The target was ribosome maturation factor RimM from Coriobacteriales, a protein that helps assemble the small ribosomal subunit.

Target sequence: MRANYRAIARVVKTHGKRGEVVTVPVHGLPPLLRPALKVAVVPPALKGDRLRVVASASGDGRGQLVRLSGVGGMGDASRLVGKTLLARVDDLPDGFELHDACALLGRSVADERYGDLGRIAEVLVGPANDVWVLDGPYGEVLVPVVDSVVLGMDGGAPIRTRVPDGLVETTERWA

Starting design, a helical minibinder of 64 residues: MSLEEFVAIFFNHDPADAPAALEYIRERMERNGIEKPTHRQFQSLIKELLRSEAWREVLERLRQ

Computed backbone of the complex, before any changes:
């Protein structure tokens, strides 16, 4: 069975004396590191049998303080700085792909009312939800990534939406 | 749909978020001489706010 790995975080600095590191999510992803999650540390190139286990993870919405198996002190931790943590897609929560900016860029979006809204040109990470910036037949459209608006993703088909009326340009000024 | 309603669509996490975002947007509109933003101007303001580290700090203070 082929394993599909995604980069989910980058190690940015050491913390403390017990081998902890500060990580930040990559590609607009939410914080995904959790105890028991298996991760590969890259570089060197990914080789599927070189996994570490997240022993602890804590943090706020922009980063996580993490300890990895086999990393017990500041010396070991310092060698991780600048490296990227990858996880198997199968080990990640359902729906994480709605926040995977790398995979989302260029995807088509079709609204049940307005039809083709164009393609995702940018993903803006927000404090509560992401916002997709679309480029398409209606020009630029900002789509909040929330359950009431993003109805579903189906493989290669356009992402389905139901945007509130005013988000698609129908006038030059708002009331 | 009013400016307030559109701001609320993008800031729907905590009851204080939408009023705070609206205050920020109105301050920026006043500074730039914008009385009634066009759709494009609104989109620029929302994008600017979402990219702002200062806004994230404001949210953190409001939630304390």
């Amino acid at each position: 069975m082929r394993a599909n790995y995604r980069a989910i975080a980058r190690v940015v600095k050491t913390h403390g004396k017990r081998g902890e590191v500060v990580t930040v999510p990559v590609h607009g992803l939410p914080p995904l590191l959790r105890p028991a999650l298996k991760v590969a540390v890259v570089p060197p190139a990914l080789k599927g049998d070189r996994l570490r286990v997240v022993a602890s993870a804590s943090g706020d919405g922009r980063g996580q303080l993490v300890r990895l198996s086999g990393v017990g002190g500041m010396g070991d931790a310092s060698r991780l700085v600048g490296k990227t943590l990858l996880a198997r897609v199968d080990d990640l929560p359902d729906g994480f792909e709605l926040h995977d900016a790398c995979a989302l860029l260029g995807r088509s979006v079709a609204d049940e009312r307005y039809g083709d809204l164009g393609r995702i040109a940018e993903v803006l990470v927000g404090p509560a939800n992401d916002v997709w910036v679309l480029d398409g037949p209606y020009g630029e459209v900002l789509v909040p990534v929330v359950d009431s608006v993003v109805l579903g993703m189906d493989g290669g088909a356009p992402i389905r939406t139901r945007v509130p009326d005013g988000l698609v340009e129908t006038t030059e000024r708002w009331a | 749909m009013s400016l307030e309603e559109f701001v609320a669509i993008f800031f729907n996490h905590d009851p204080a978020d939408a009023p705070a975002a609206l205050e920020y947007i109105r301050e920026r509109m006043e500074r730039n001489g914008i009385e009634k933003p066009t759709h494009r101007q609104f989109q620029s303001l929302i994008k600017e706010l979402l990219r702002s580290e200062a806004w994230r700090e404001v949210l953190e203070r409001l939630r304390q």

The site comprised a hydrophobic strand surface (Leu124, Val131, Leu142, Pro144), the acidic Glu122 and Glu140, and loops around Pro127 and Leu167. Throughout, residues numbered above 64 are the target's, and the others are the binder's. All structures and binding effects described here were computed, not measured.

## Variant 1

With Gln43 to Thr, affinity was predicted to hold steady. In helix 3, glutamine had hydrogen-bonded to the side chain and backbone of target Glu140, whereas the shorter threonine kept only the contact with Leu142. Those bonds apparently added little, and the starting design remained the current lead.

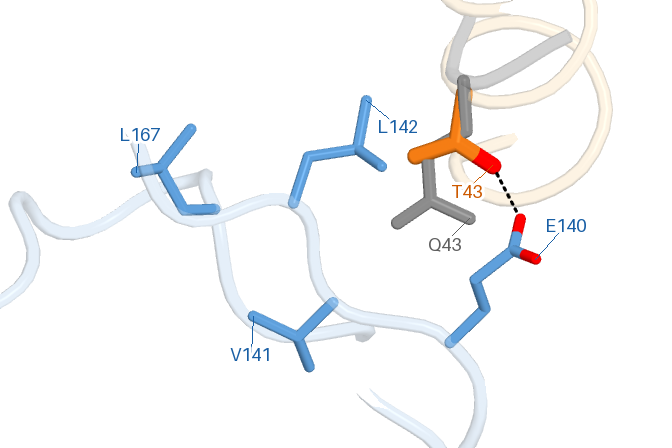
Gln43 to Thr, with the old side chain gray, the new one orange, and target residues including Glu140 and Leu142 blue. Dashes in these pictures mark polar contacts in a single prediction; only those that persist from model to model count as bonds in the text.

## Variant 2

Phe6 to Glu, Lys36 to Asp and Gln41 to Arg were flagged as probably binding more loosely than the current lead. Phe6 in helix 1 had rested against target Gly166, Leu167 and Trp174, while the other two had little or no contact. The variant could not be placed reliably. A charge facing that hydrophobic patch was a plausible cause, though it was not tested alone.

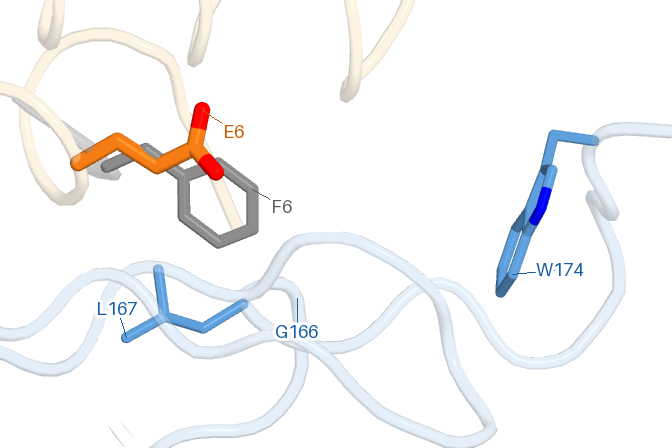
Phe6 to Glu beside target Gly166, Leu167 and Trp174.

## Variant 3

Following Phe6 to Tyr, Val7 to Ile and Phe10 to Ile, predicted binding was enhanced. Tyr6 reached target Val131, Leu142 and Pro144, previously covered by Phe10, and hydrogen-bonded to the Leu142 backbone. Ile10 met Pro127 and Val131 and formed backbone hydrogen bonds with Ala128 and Asn129, while position 7 stayed off the interface. Shrinking residue 10 may have made room for tyrosine. All three helix 1 substitutions were carried forward.

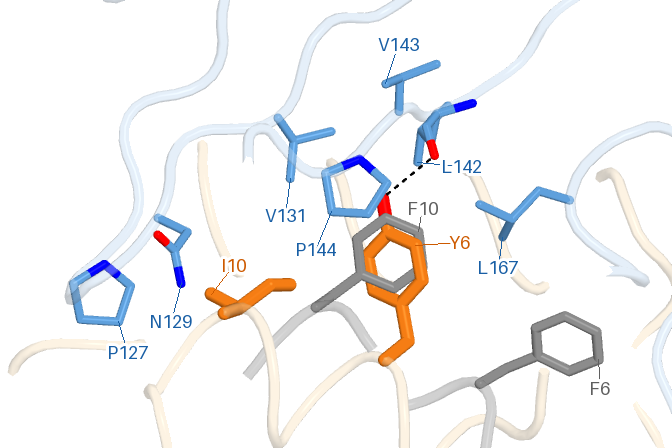
Phe10 to Ile and Phe6 to Tyr among target Pro127, Asn129, Val131 and Leu142.

## Variant 4

A binder carrying Leu3 to Gln, Phe11 to Val and Leu50 to Ser was expected to lose much of its affinity. Phe11 had touched target Pro127, and Leu50 in helix 3 had covered Leu124 and Val131, whereas Leu3 had no stable partner. No dependable pose emerged, possibly because two hydrophobic contact residues shrank at once.

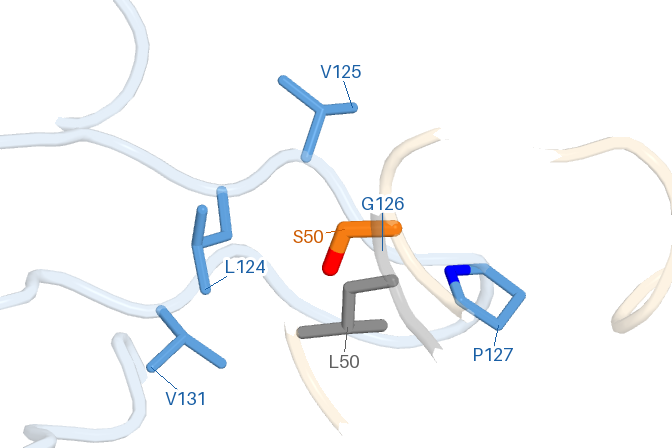
Leu50 to Ser near target Leu124 and Val131.

## Variant 5

Asp17 to Phe was flagged as probably tighter than the current lead and was kept. The helix 2 aspartate had made no lasting contact, but the ring lay against target Pro127 and Ala128, plausibly burying their nonpolar surfaces. The binder also shifted, bringing Ile9 onto Pro164 and Leu167 and costing Tyr6 its hydrogen bond to Leu142.

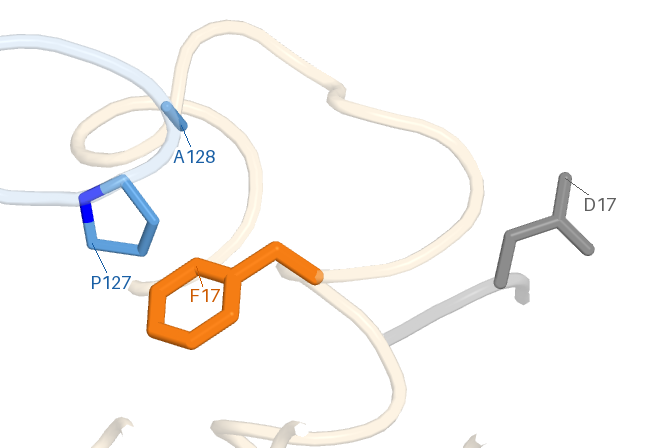
Asp17 to Phe at target Pro127 and Ala128, with the old binder laid onto the new pose.

## Variant 6

After Phe17 to Glu, Lys47 to Ser and Leu50 to Ala, modelled binding was greatly reduced. This removed the ring on target Pro127, the leucine on Leu124 and Val131, and a helix 3 lysine that lay across the strands and formed a salt bridge with Glu140. The resulting pose was uncertain, and any of these losses could have contributed.

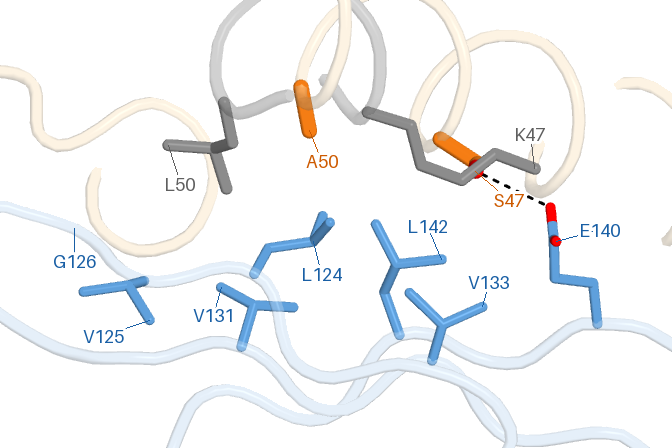
Lys47 to Ser and Leu50 to Ala opposite target Leu124, Val131 and Glu140.

## Variant 7

With Tyr6 to Met, Ile10 to Lys and Arg40 to Ala, affinity was predicted to fall steeply. Positions 6 and 10 both lost target Leu167, while position 40 had no steady contact either way. Lys10 gained a hydrogen bond to the Leu142 backbone, which perhaps could not repay the cost of placing a charge in hydrophobic surroundings.

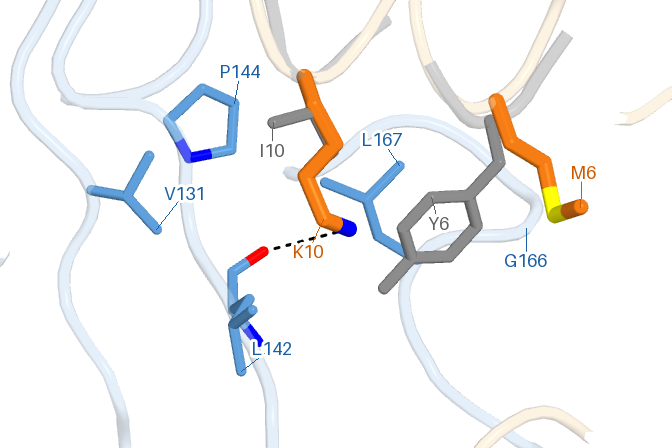
Ile10 to Lys and Tyr6 to Met near target Leu142, Pro144 and Leu167.

## Variant 8

Tyr6 to Leu was flagged as probably indistinguishable from the current lead and was not adopted. Leucine touched target Gly166 instead of Leu167, which binder His39 now contacted. In this pose, position 6 did not seem to need a ring.

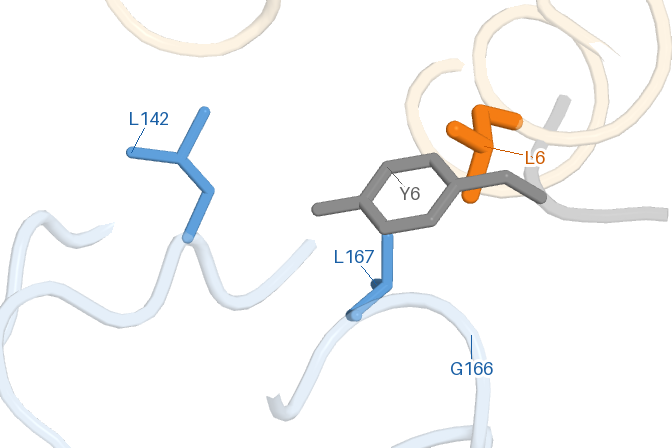
Tyr6 to Leu beside target Leu142, Gly166 and Leu167.

## Variant 9

Following Ile10 to Phe, computed binding was reduced. The restored ring added target Val131 and Pro144 to its contacts, but binder Ile9 lost Pro164 and Leu167, and Met1 lost Gly166. The extra bulk appeared to gain packing at the expense of its neighbours.

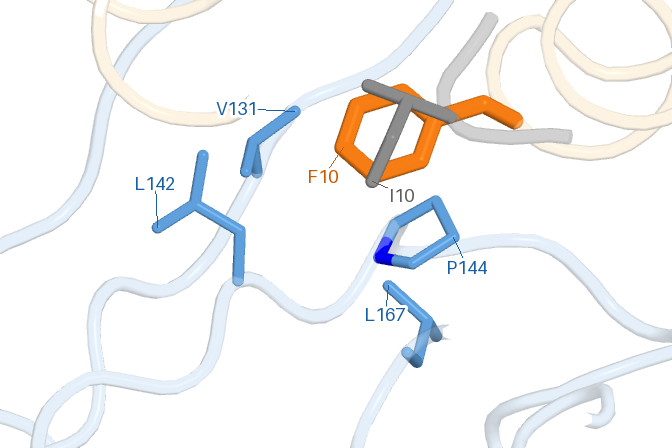
Ile10 to Phe among target Val131, Leu142, Pro144 and Leu167.

## Variant 10

A binder carrying Met1 to Leu, Ile9 to Arg and Glu53 to Val was expected to lose affinity. Leu1 still touched target Gly166, and loop position 53 remained unengaged. Arg9 kept Pro164 and Leu167 and added a hydrogen bond to the Asp165 backbone, while His39 lost its bond to Gly166. The contacts gave no clear explanation, although partly burying arginine may have been costly.

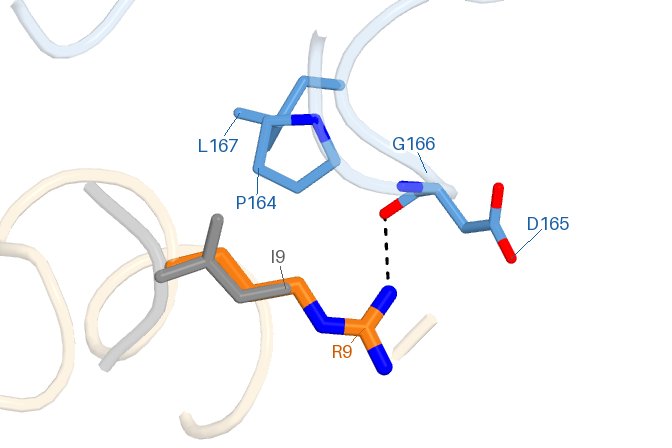
Ile9 to Arg beside target Pro164, Asp165 and Leu167.

## Variant 11

Leu50 to Tyr was flagged as probably level with the current lead, so leucine stayed. Tyrosine retained target Leu124 and Val131, reached Val125 and Gly126, and hydrogen-bonded to the Asn129 backbone. Binder Ile10 and Phe11 lost packing, which may have cancelled the gain.

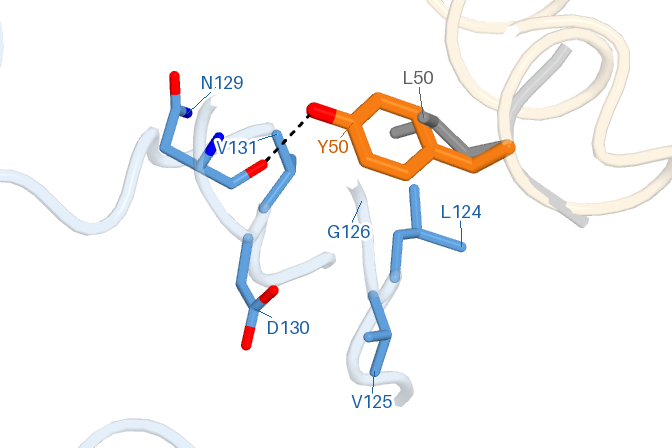
Leu50 to Tyr against target Leu124, Gly126, Asn129 and Val131.

## Variant 12

After Asn12 to Phe, predicted binding was weakened. Both side chains touched target Val146 from the loop after helix 1, so the ring found no new partner. His39 lost its hydrogen bond to Gly166, but variant 8 had tolerated that, leaving the decline unexplained.

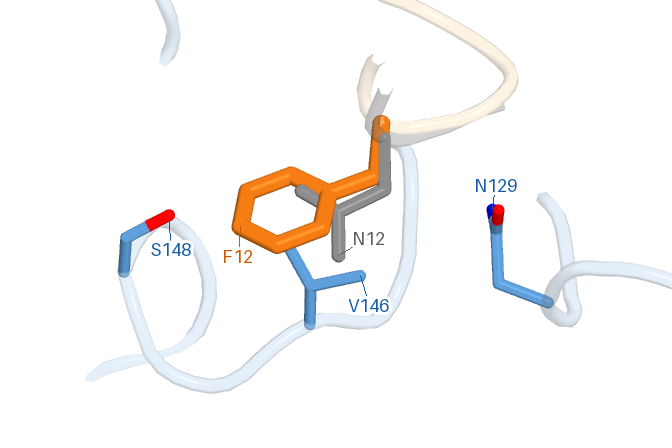
Asn12 to Phe near target Asn129, Val146 and Ser148.

## Variant 13

With Ile10 to Tyr, Leu50 to Met and Arg51 to Glu, affinity was predicted to fall. Tyr10 hydrogen-bonded to the target Leu142 backbone, but the pose shifted and Ile9 lost its packing, as with Phe10. Met50 kept leucine's contacts. In helix 3, Glu51 replaced a salt bridge to Glu122 with neighbouring negative charges. Crowding and repulsion were both plausible causes.

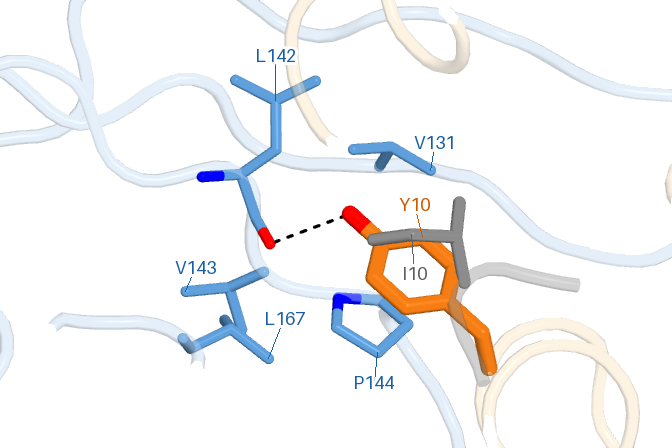
Ile10 to Tyr among target Leu142, Pro144 and Leu167.

## Variant 14

Ile46 to Val was flagged as probably tighter than the current lead and was carried forward. This helix 3 residue sat against target Leu142 both before and after losing one carbon, so the contacts did not explain the gain.

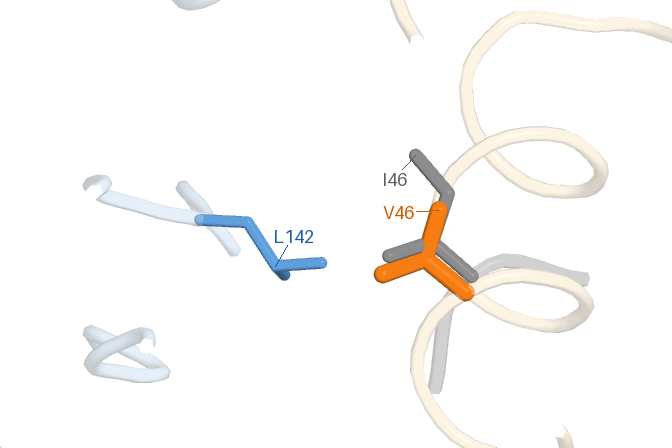
Ile46 to Val against target Leu142.

## Variant 15

Following Ile9 to Pro, modelled binding was sharply reduced. Proline still met target Pro164 and Leu167, but Phe11 lost Ala128 and Asn12 lost Val146, while His13 and Trp55 gained contacts. Lacking a backbone amide hydrogen, proline may have distorted helix 1.

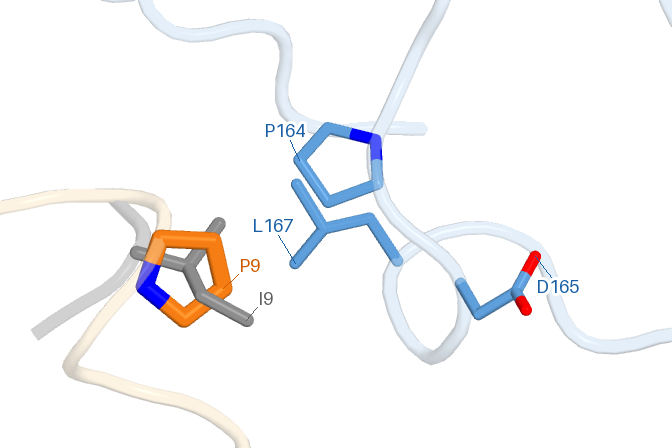
Ile9 to Pro beside target Pro164, Asp165 and Leu167.

## Variant 16

A binder carrying Ile9 to Pro, Phe17 to Tyr and Arg51 to Gln was expected to bind far more weakly. The pose moved, and Pro9 exchanged its packing for a backbone hydrogen bond to target Asn129, while Ile10 lost Asn129, Leu142 and Leu167. Tyr17 only grazed Pro127, and Gln51 made a hydrogen bond to Glu122 in place of the salt bridge. Given variant 15, proline alone might have sufficed.

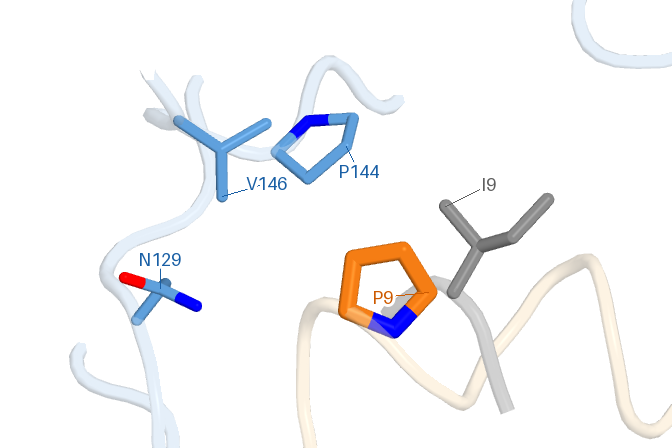
Ile9 to Pro near target Asn129, Pro144 and Val146, with the old binder laid onto the new pose.

## Variant 17

Met1 to Gln was flagged as probably no different from the current lead and was not kept. Either residue touched target Gly166, suggesting that this terminal contact depended little on side-chain chemistry.

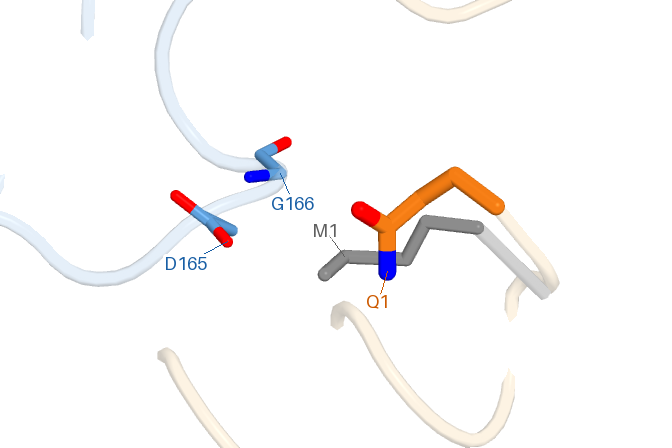
Met1 to Gln beside target Asp165 and Gly166.

## Variant 18

After Val46 to Trp, computed binding was greatly reduced. Tryptophan spread from target Leu142 onto Val131 and Pro144, and Tyr6 and Ile10 gained contacts, but Phe11 lost Ala128. Since valine had also outperformed isoleucine, this space seemed to suit a small side chain.

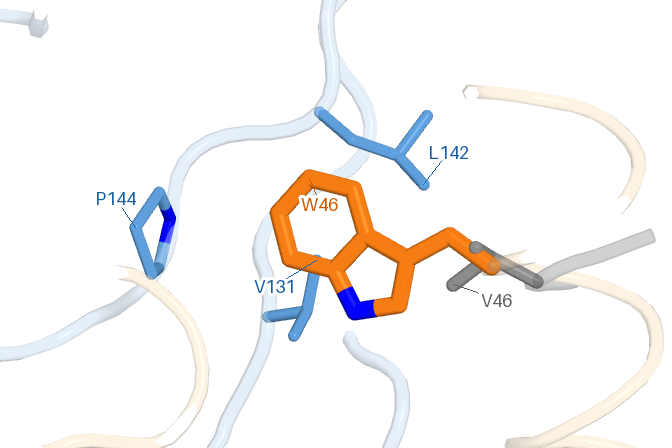
Val46 to Trp against target Val131, Leu142 and Pro144.

## Variant 19

With Leu50 to Arg, affinity was predicted to drop sharply. Arginine kept target Leu124 and formed a salt bridge with Glu122 but left Val131, while Ile10 lost Leu167 and Phe11 lost Ala128. The tolerated tyrosine had caused similar losses elsewhere yet still covered Val131, suggesting that this cover mattered more than another charge pair.

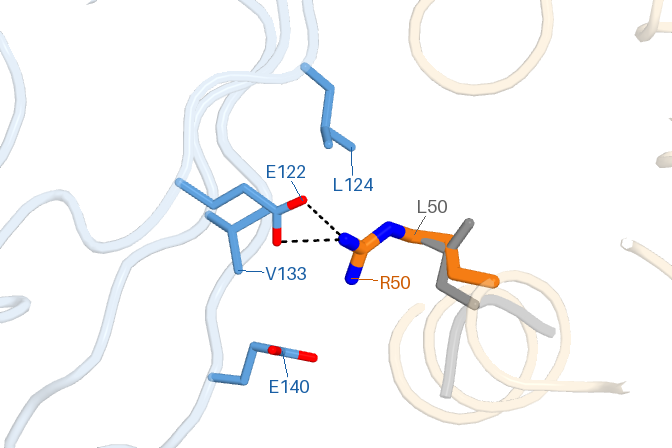
Leu50 to Arg near target Glu122, Leu124 and Glu140, with the old binder laid onto the new pose.

## Final design

Variant 14 was the best overall, with far better predicted binding than the start and a confidently modelled interface. It carried Phe6 to Tyr, Val7 to Ile, Phe10 to Ile, Asp17 to Phe and Ile46 to Val.

Final sequence: MSLEEYIAIIFNHDPAFAPAALEYIRERMERNGIEKPTHRQFQSLVKELLRSEAWREVLERLRQ

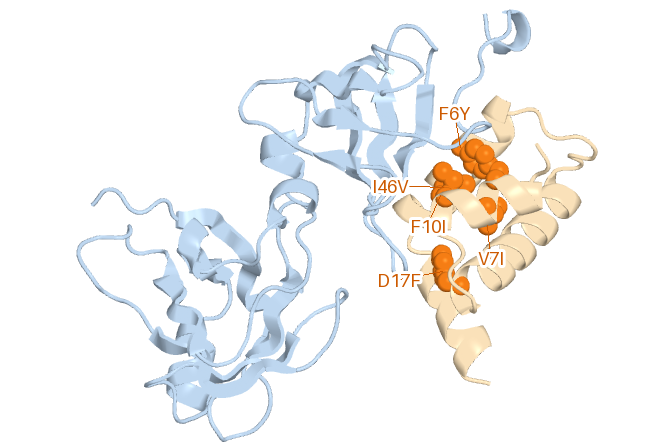
The final complex, with the target pale blue, the binder pale orange and side chains that differ from the start as orange spheres.

The predictions favored hydrophobic side chains sized to their space: isoleucine at 9 against target Pro164 and Leu167, isoleucine at 10 and valine at 46 against Leu142, phenylalanine at 17 on Pro127 and Ala128, and leucine or tyrosine at 50 over Leu124 and Val131. Binder Lys47 and Arg51 complemented target Glu140 and Glu122, although neither was changed alone. Position 6 accepted tyrosine or leucine, and positions 1 and 43 also allowed some latitude.

The predictions disfavored proline at 9, aromatic bulk at 10, 12 or 46, and arginine at 50. Combined substitutions also argued, less conclusively, against charges at 6, 9, 10 or 17, a small residue at 50 and an acid at 51.